# Mutating a minibinder against an HNH nuclease domain-containing protein

The target is an HNH nuclease domain-containing protein, or possibly one domain of it.

Target sequence: MRKHTKIYIKYFDYIADDFIPCEICNSKAVDIHHIKSRGMGGSNKDKIENLMAVCRKCHINYGDKKKHLDWLQKVHNKKIKEQSTRI

Starting binder: DFREFARSIIRDIERIADQDRPEAPLSEEEVARALRRAERRVEQLRNYVDSHDVRESEREILEAFIRIVERLREVVDDPSEVRELLREARRALQ

Predicted complex (target, then binder):
């Protein structure tokens, strides 16, 4: 299991083999997407604030497009806030 | 997606039902965590159902799972009651 995936599942209290919902559409996530994955600092962005579960469709539609970066961050920040209130 | 999601909830209930296994008993903390996980997954399943066109039978299964997990909270420390709820959940998904 990749390092950033471990960070994600630990933060959201998942276990391996859990169904993880896409944060955009609630379908099955297939990847833990780096919202900002550009440049030499890709691995430096293995922080939960930058790690977002997405399904294939949402990854293709939104994940590679700079115009969606701020919106993706907004969607994900809501999920982080929801998790922080659950403890 | 719906059935895979629902099976994930069943696995959480199975873990609680098996809490008193002699070879690998669950601590109180592990039982409580499994319950919180099941509750969250029913909420996530509801979000899935609210976001997609699902079959009426799938909506009925969701409603059954909501009731089952509500009852599970009341009986979480009683493995025989949890096993009854597990059978009910399995029947609903069939």
């Amino acid at each position: 299991m990749r390092k950033h995936t471990k960070i994600y599942i630990k933060y959201f209290d998942y276990i391996a083999d859990d169904f993880i919902p896409c944060e955009i559409c609630n379908s099955k996530a297939v990847d833990i997407h780096h919202i900002k994955s550009r440049g030499m600092g890709g691995s430096n962005k293995d922080k939960i604030e930058n790690l977002m579960a997405v399904c294939r469709k949402c990854h293709i539609n939104y994940g590679d497009k700079k115009k969606h970066l701020d919106w993706l961050q907004k969607v994900h920040n809501k999920k982080i806030k929801e998790q922080s209130t659950r403890i | 997606d719906f059935r895979e999601f629902a099976r994930s909830i069943i696995r959480d209930i199975e873990r609680i039902a098996d809490q008193d296994r002699p070879e690998a008993p669950l601590s109180e903390e592990e039982v409580a965590r499994a319950l919180r996980r099941a509750e969250r997954r029913v909420e996530q399943l509801r979000n899935y159902v609210d976001s997609h066109d699902v079959r009426e039978s799938e909506r009925e299964i969701l409603e059954a799972f909501i009731r089952i997990v509500e009852r599970l909270r009341e009986v979480v420390d009683d493995p025989s009651e949890v096993r009854e709820l597990l059978r009910e959940a399995r029947r609903a998904l069939q």

The site lies mostly in target loops: an acidic stretch with Asp13, Asp17 and Asp18, the packing surfaces of Tyr14, Ile15, Phe19 and Pro21, and a polar run from Asn26 to Lys28. All structures and binding outcomes here come from computation, not measurement. Each mutant is made from the best design so far, called the template, and compared with it.

## E4Q+F5G

Q: Is E4Q+F5G predicted to weaken binding?

A: Yes, greatly. In the template's first helix, Glu4 forms a salt bridge with target Lys28, and both Glu4 and Phe5 lie against target Phe19. The mutant has no reliable bound structure. Lost charge, lost packing or glycine's poor fit to helices could each contribute.

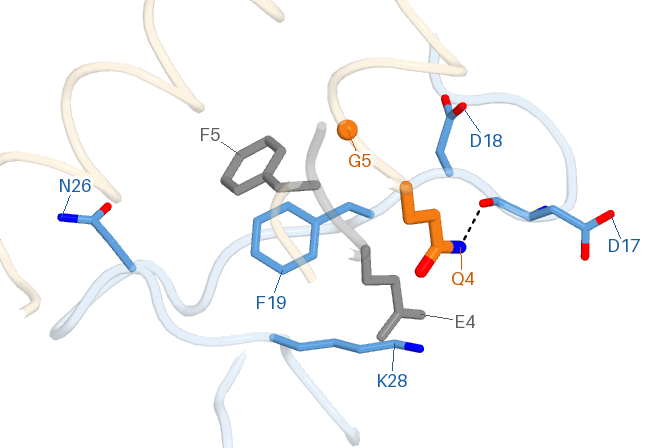
E4Q+F5G near target Asp18, Phe19 and Lys28, with old side chains gray, new ones orange and target residues blue. These views use one predicted model apiece and draw its polar contacts as dashes; the discussion ignores those that don't recur across predictions.

## D1E

Q: Would the D1E mutant be expected to bind less well than the template?

A: No; it is expected to bind better. At the binder's N-terminus, Asp1 touches target Phe19 and hydrogen-bonds to the Lys28 backbone. Glu1 keeps these contacts, packs against target Ser27 and Lys28, and hydrogen-bonds to Ser27, probably thanks to its longer reach. This mutant becomes the template.

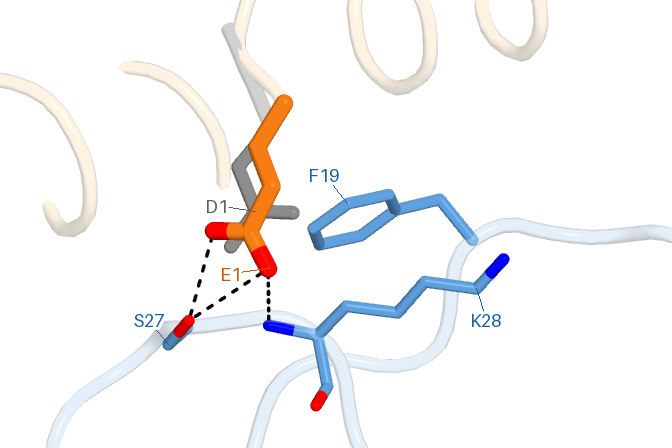
D1E beside target Phe19, Ser27 and Lys28.

## E4L

Q: Is E4L predicted to make this a weaker binder?

A: Yes, it is modelled as weaker. Binder Leu4 still meets target Phe19 but gives up Glu4's packing and salt bridge with target Lys28. Hydrophobic contact apparently cannot replace the charge pair, so Glu4 stays.

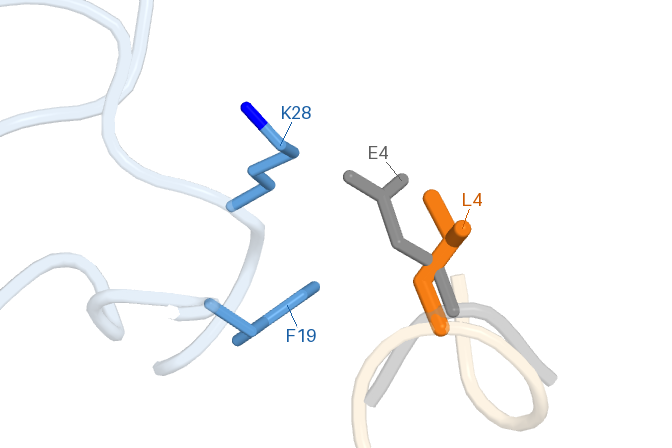
E4L beside target Phe19 and Lys28.

## F5Y

Q: What would you expect if F5Y were applied to the binder?

A: Weaker binding is expected. Binder Tyr5 rests on target Phe19 as Phe5 does and adds a hydrogen bond to the target's Asn26 backbone. Among other shifts, binder Tyr48 loses its packing against target Ser27, so accommodating the hydroxyl may cost more than it gains. The template is unchanged.

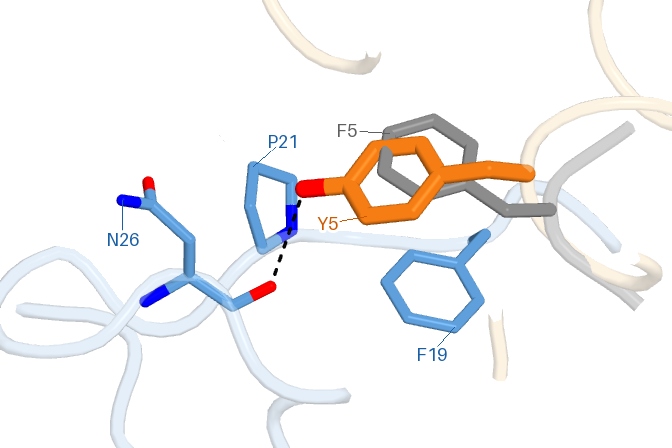
F5Y with target Phe19, Pro21 and Asn26.

## Y48E

Q: What would you expect Y48E to do to binding strength, if anything?

A: It is predicted to weaken it severely. Tyr48, in the binder's second helix, lies against target Ser27, while the mutant cannot be placed with confidence. A charged side chain seems a poor substitute for the ring's broad surface. Tyr48 stays.

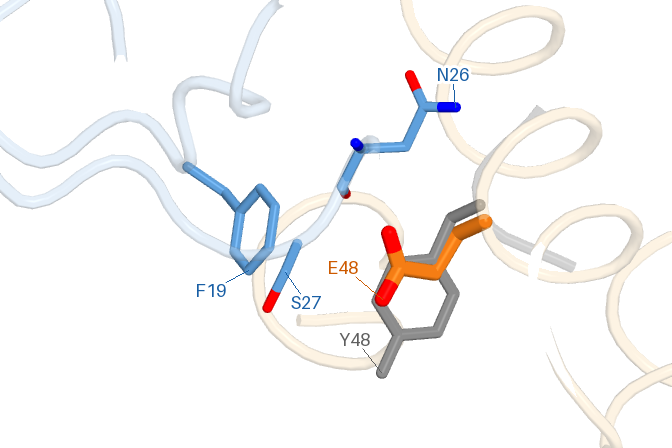
Y48E laid onto the template's pose, near target Phe19, Asn26 and Ser27.

## N47Q

Q: Is N47Q deleterious to modelled binding?

A: No, it is predicted to be about neutral. Asn47, in the binder's second helix, only grazes target Asn26, and Gln47 merely brushes target Asn26 and Lys79. Neither amide appears to contribute much, and Asn47 is retained.

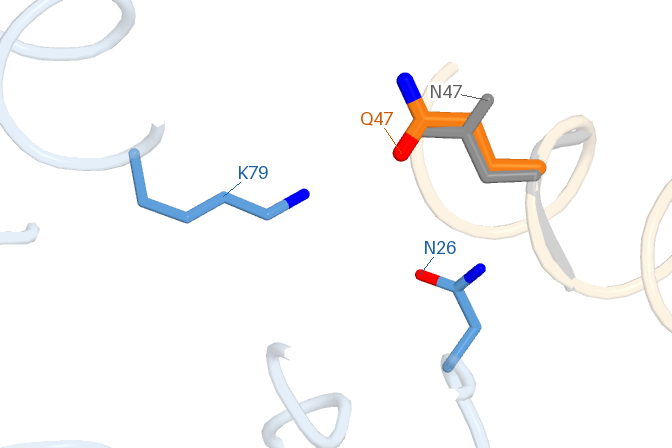
N47Q near target Asn26 and Lys79.

## Q44M

Q: Does Q44M weaken predicted binding?

A: Yes, it does. Gln44, in the binder's second helix, hydrogen-bonds to target Tyr14 and packs against Pro21. Met44 touches both but loses the hydrogen bond, suggesting that this tyrosine prefers a polar partner. Contacts also shift elsewhere, and the mutation is dropped.

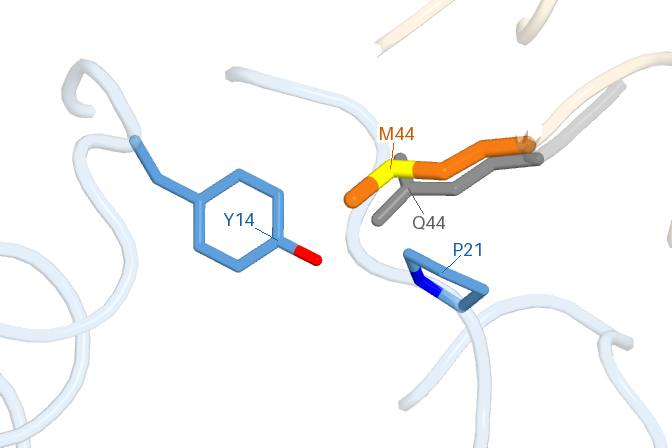
Q44M beside target Tyr14 and Pro21.

## F5E+R40E

Q: Would the F5E+R40E mutant be expected to bind less well than the template?

A: Yes, much weaker binding is predicted. Binder Phe5 contacts target Phe19, while binder Arg40, in the second helix, hydrogen-bonds to target Gln83 near the like-charged Arg86. Reversing that charge looks attractive, yet no dependable complex emerges. Added acids may clash with the target's acidic stretch, but the mutations cannot be judged separately. Neither is kept.

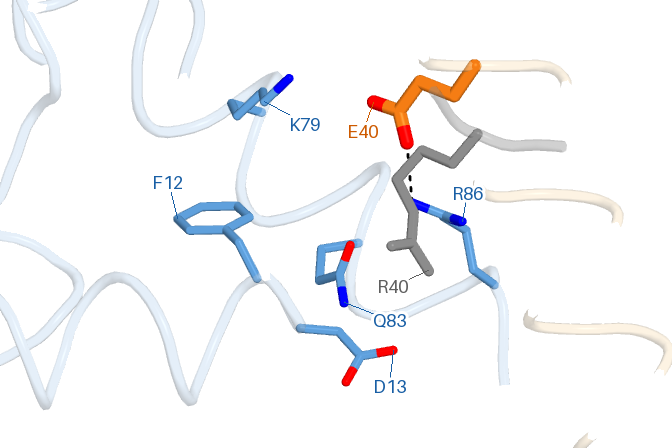
R40E with target Asp13, Gln83 and Arg86.

## F5N+Q44E

Q: Is F5N+Q44E computed to make this a weaker binder?

A: No, a stronger one is predicted. Binder Asn5 preserves the contact with target Phe19. Binder Glu44 keeps Gln44's hydrogen bond to target Tyr14 and contact with Pro21, adding packing against Tyr14 and a salt bridge with target Lys79. Elsewhere, binder Arg11 pairs with target Asp18, and binder Arg15 reaches target Ile15. The new charge pairs may help, though this mutant isolates neither mutation. Both join D1E in the template.

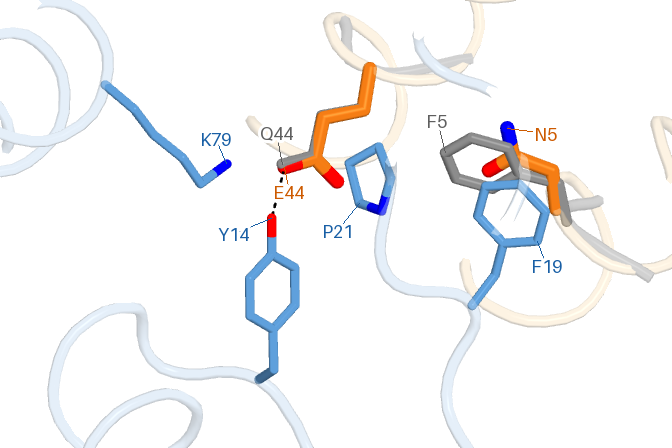
F5N+Q44E with target Tyr14, Phe19, Pro21 and Lys79.

## N47R

Q: What would you expect if the binder carried N47R?

A: Expect roughly unchanged binding. Binder Arg47 trades a glancing contact with target Asn26 for a salt bridge with target Glu82, while binder Arg15 leaves target Ile15. A peripheral charge pair may be worth little in competition with water. Asn47 stays.

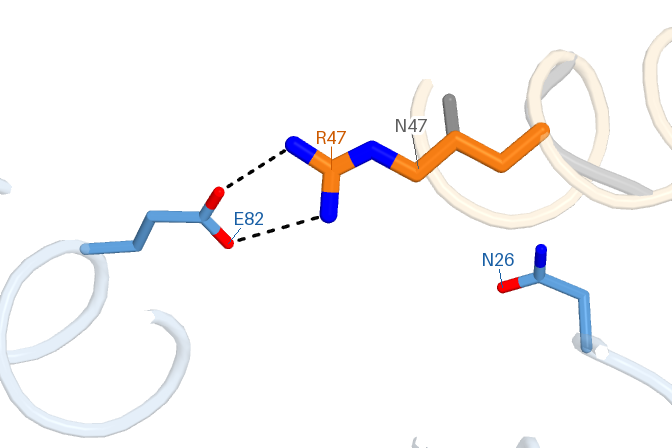
N47R near target Asn26 and Glu82.

## R15K+R40N

Q: What, if anything, would you expect R15K+R40N to do to binding?

A: The pair is predicted to weaken it a great deal. Arg15, in the binder's first helix, touches target Ile15. Binder Arg40 now hydrogen-bonds to the target backbone at Phe12 and Asp13 and lies against target Tyr14 and Arg86. The mutant's placement is uncertain. Asparagine may be too short for those contacts, although R15K could also matter. Both are discarded.

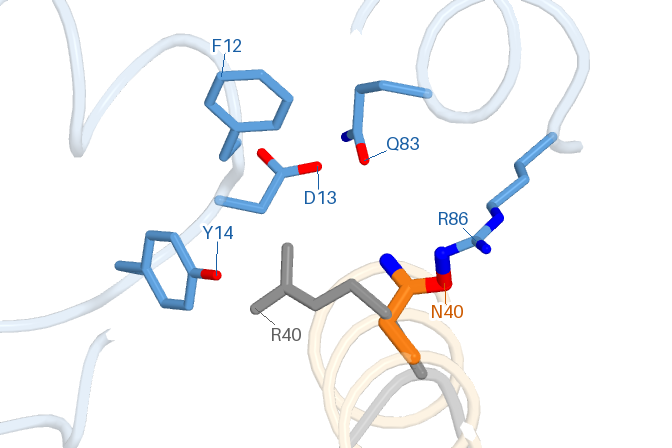
R40N with target Phe12, Asp13, Tyr14 and Arg86.

## R87E

Q: Is R87E deleterious to predicted binding?

A: No, it is computed to be about neutral. Position 87, in the binder's fourth helix, makes no lasting target contact with either side chain, which probably explains the tolerance. The template keeps Arg87.

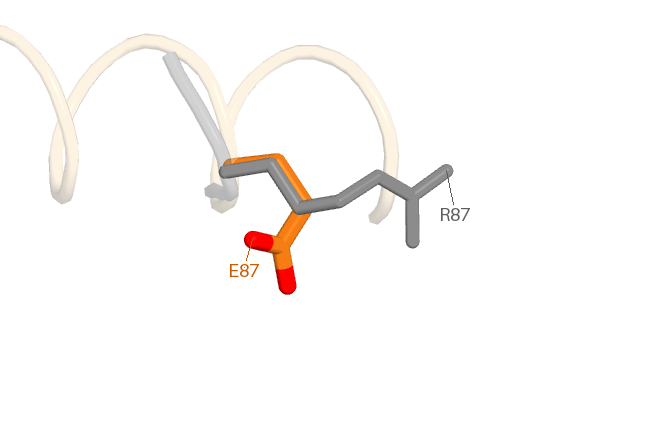
R87E, with no target residue close enough to draw.

## R40L+H52T

Q: Does R40L+H52T weaken modelled binding?

A: Yes, a large loss is predicted. Leucine cannot reproduce binder Arg40's hydrogen bonds to the target backbone, and threonine may not cover target Asn26 and Ser27 as His52 does from a binder loop. With no trustworthy mutant complex, either explanation remains possible. The template stands.

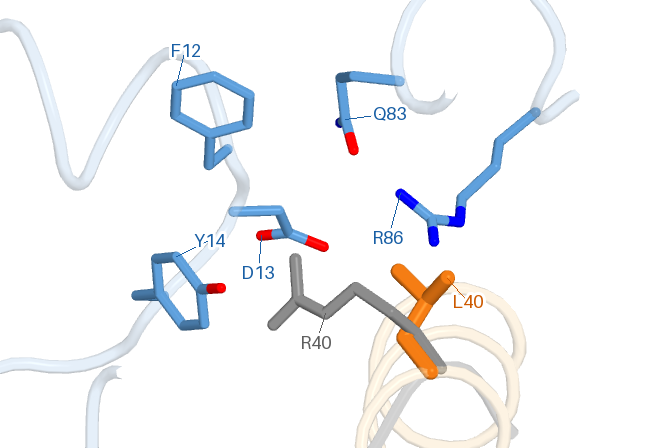
R40L laid onto the template's pose, near target Phe12, Asp13, Tyr14 and Arg86.

## R15N+R41P

Q: Would the R15N+R41P mutant be expected to bind less well than the template?

A: Yes, far weaker binding is expected. Binder Arg15 touches target Ile15, while binder Arg41 forms a salt bridge with target Asp18 and hydrogen-bonds to the Phe19 backbone. The mutant finds no convincing bound arrangement. Proline removes a charge and probably distorts the second helix, but its share of the loss is unknown. Neither mutation is kept.

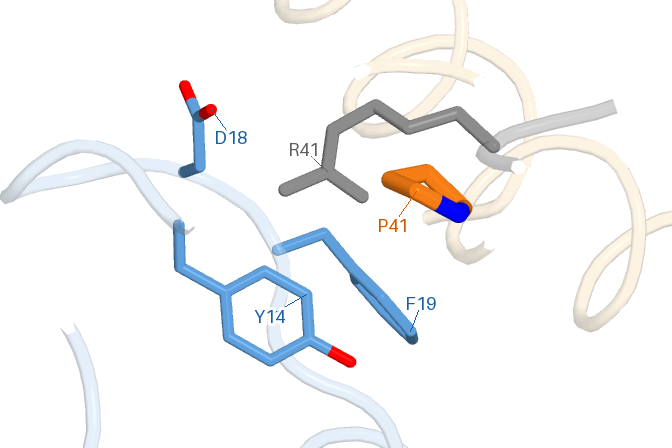
R41P near target Tyr14, Asp18 and Phe19.

## D12H

Q: Is D12H predicted to make this a weaker binder?

A: No, it is modelled as a stronger one. Asp12, in the binder's first helix, hardly reaches target Ile15. His12 packs against target Ile15 and Asp18 and hydrogen-bonds to Asp18. Binder Ser8 also gains a hydrogen bond to target Asp18, while binder Arg11 switches from that residue to the target's Asp17 backbone. Replacing an acid with a polar ring plausibly suits this acidic loop. D12H enters the template.

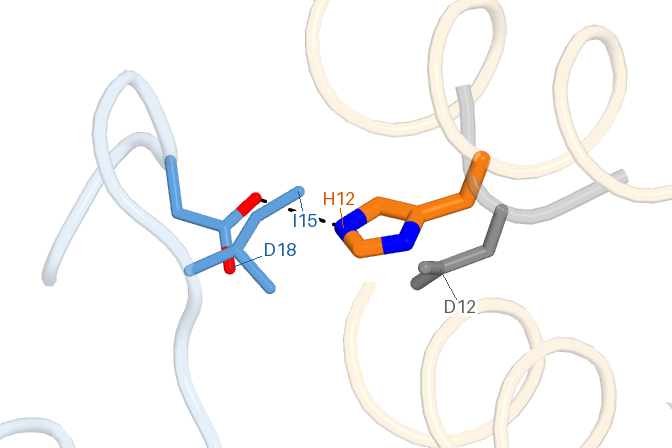
D12H beside target Ile15 and Asp18.

## N5F

Q: What would you expect if N5F were applied to the binder?

A: Expect about the same binding. Asn5 and the restored Phe5 both rest against target Phe19. This suggests that Q44E drove the earlier joint gain, although the template has since acquired His12. The binder keeps Asn5.

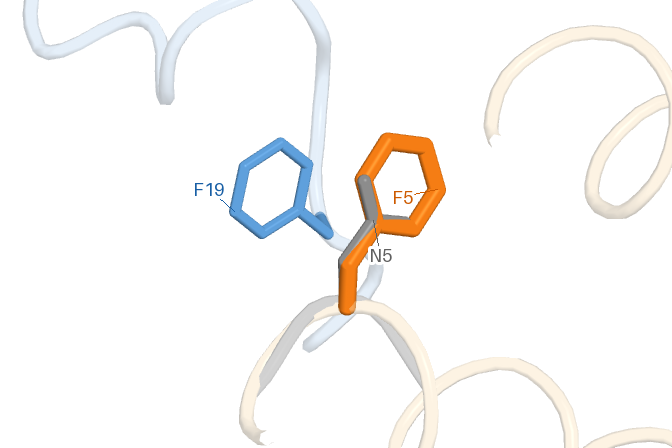
N5F beside target Phe19.

## D1E+F5N+D12H+Q44E

The best design carries these mutations. It is predicted to bind far better than the starting binder, with a confidently modelled interface.

Final binder: EFRENARSIIRHIERIADQDRPEAPLSEEEVARALRRAERRVEELRNYVDSHDVRESEREILEAFIRIVERLREVVDDPSEVRELLREARRALQ

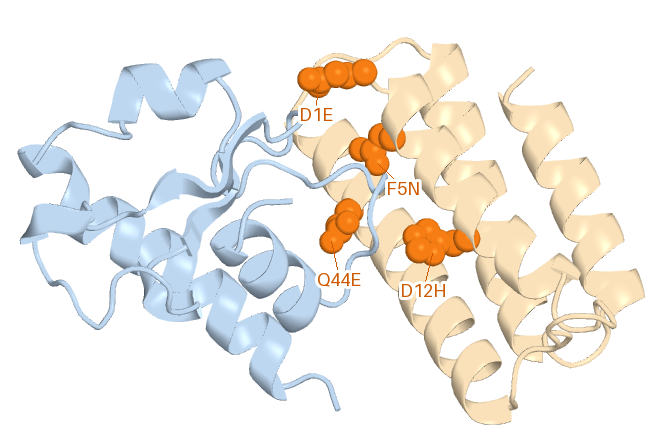
The final complex, with the target pale blue, the binder pale orange and side chains that differ from the start as orange spheres.

## What this target wants from a binder

The predictions favor glutamate at binder positions 1 and 4, reaching target Phe19 and Lys28, and at position 44, hydrogen-bonding to target Tyr14. Facing the target's acidic loop, they favor histidine over aspartate at binder position 12. The best design also pairs binder Arg33 and Arg37 with target Asp13, and binder Arg41 with target Asp18. Binder Tyr48, Ser51 and His52 cover target Asn26 and Ser27.

On the binder, the predictions argue against trading polar contacts for hydrophobic ones at positions 4 and 44, and against replacing the ring at 48 with an acid. Position 5 accepts phenylalanine or asparagine but fares worse with tyrosine. Keeping Arg40, Arg41 and His52 is prudent, though the evidence comes only from double mutants. The changes tried at positions 47 and 87 bring no predicted benefit, even when they add a salt bridge.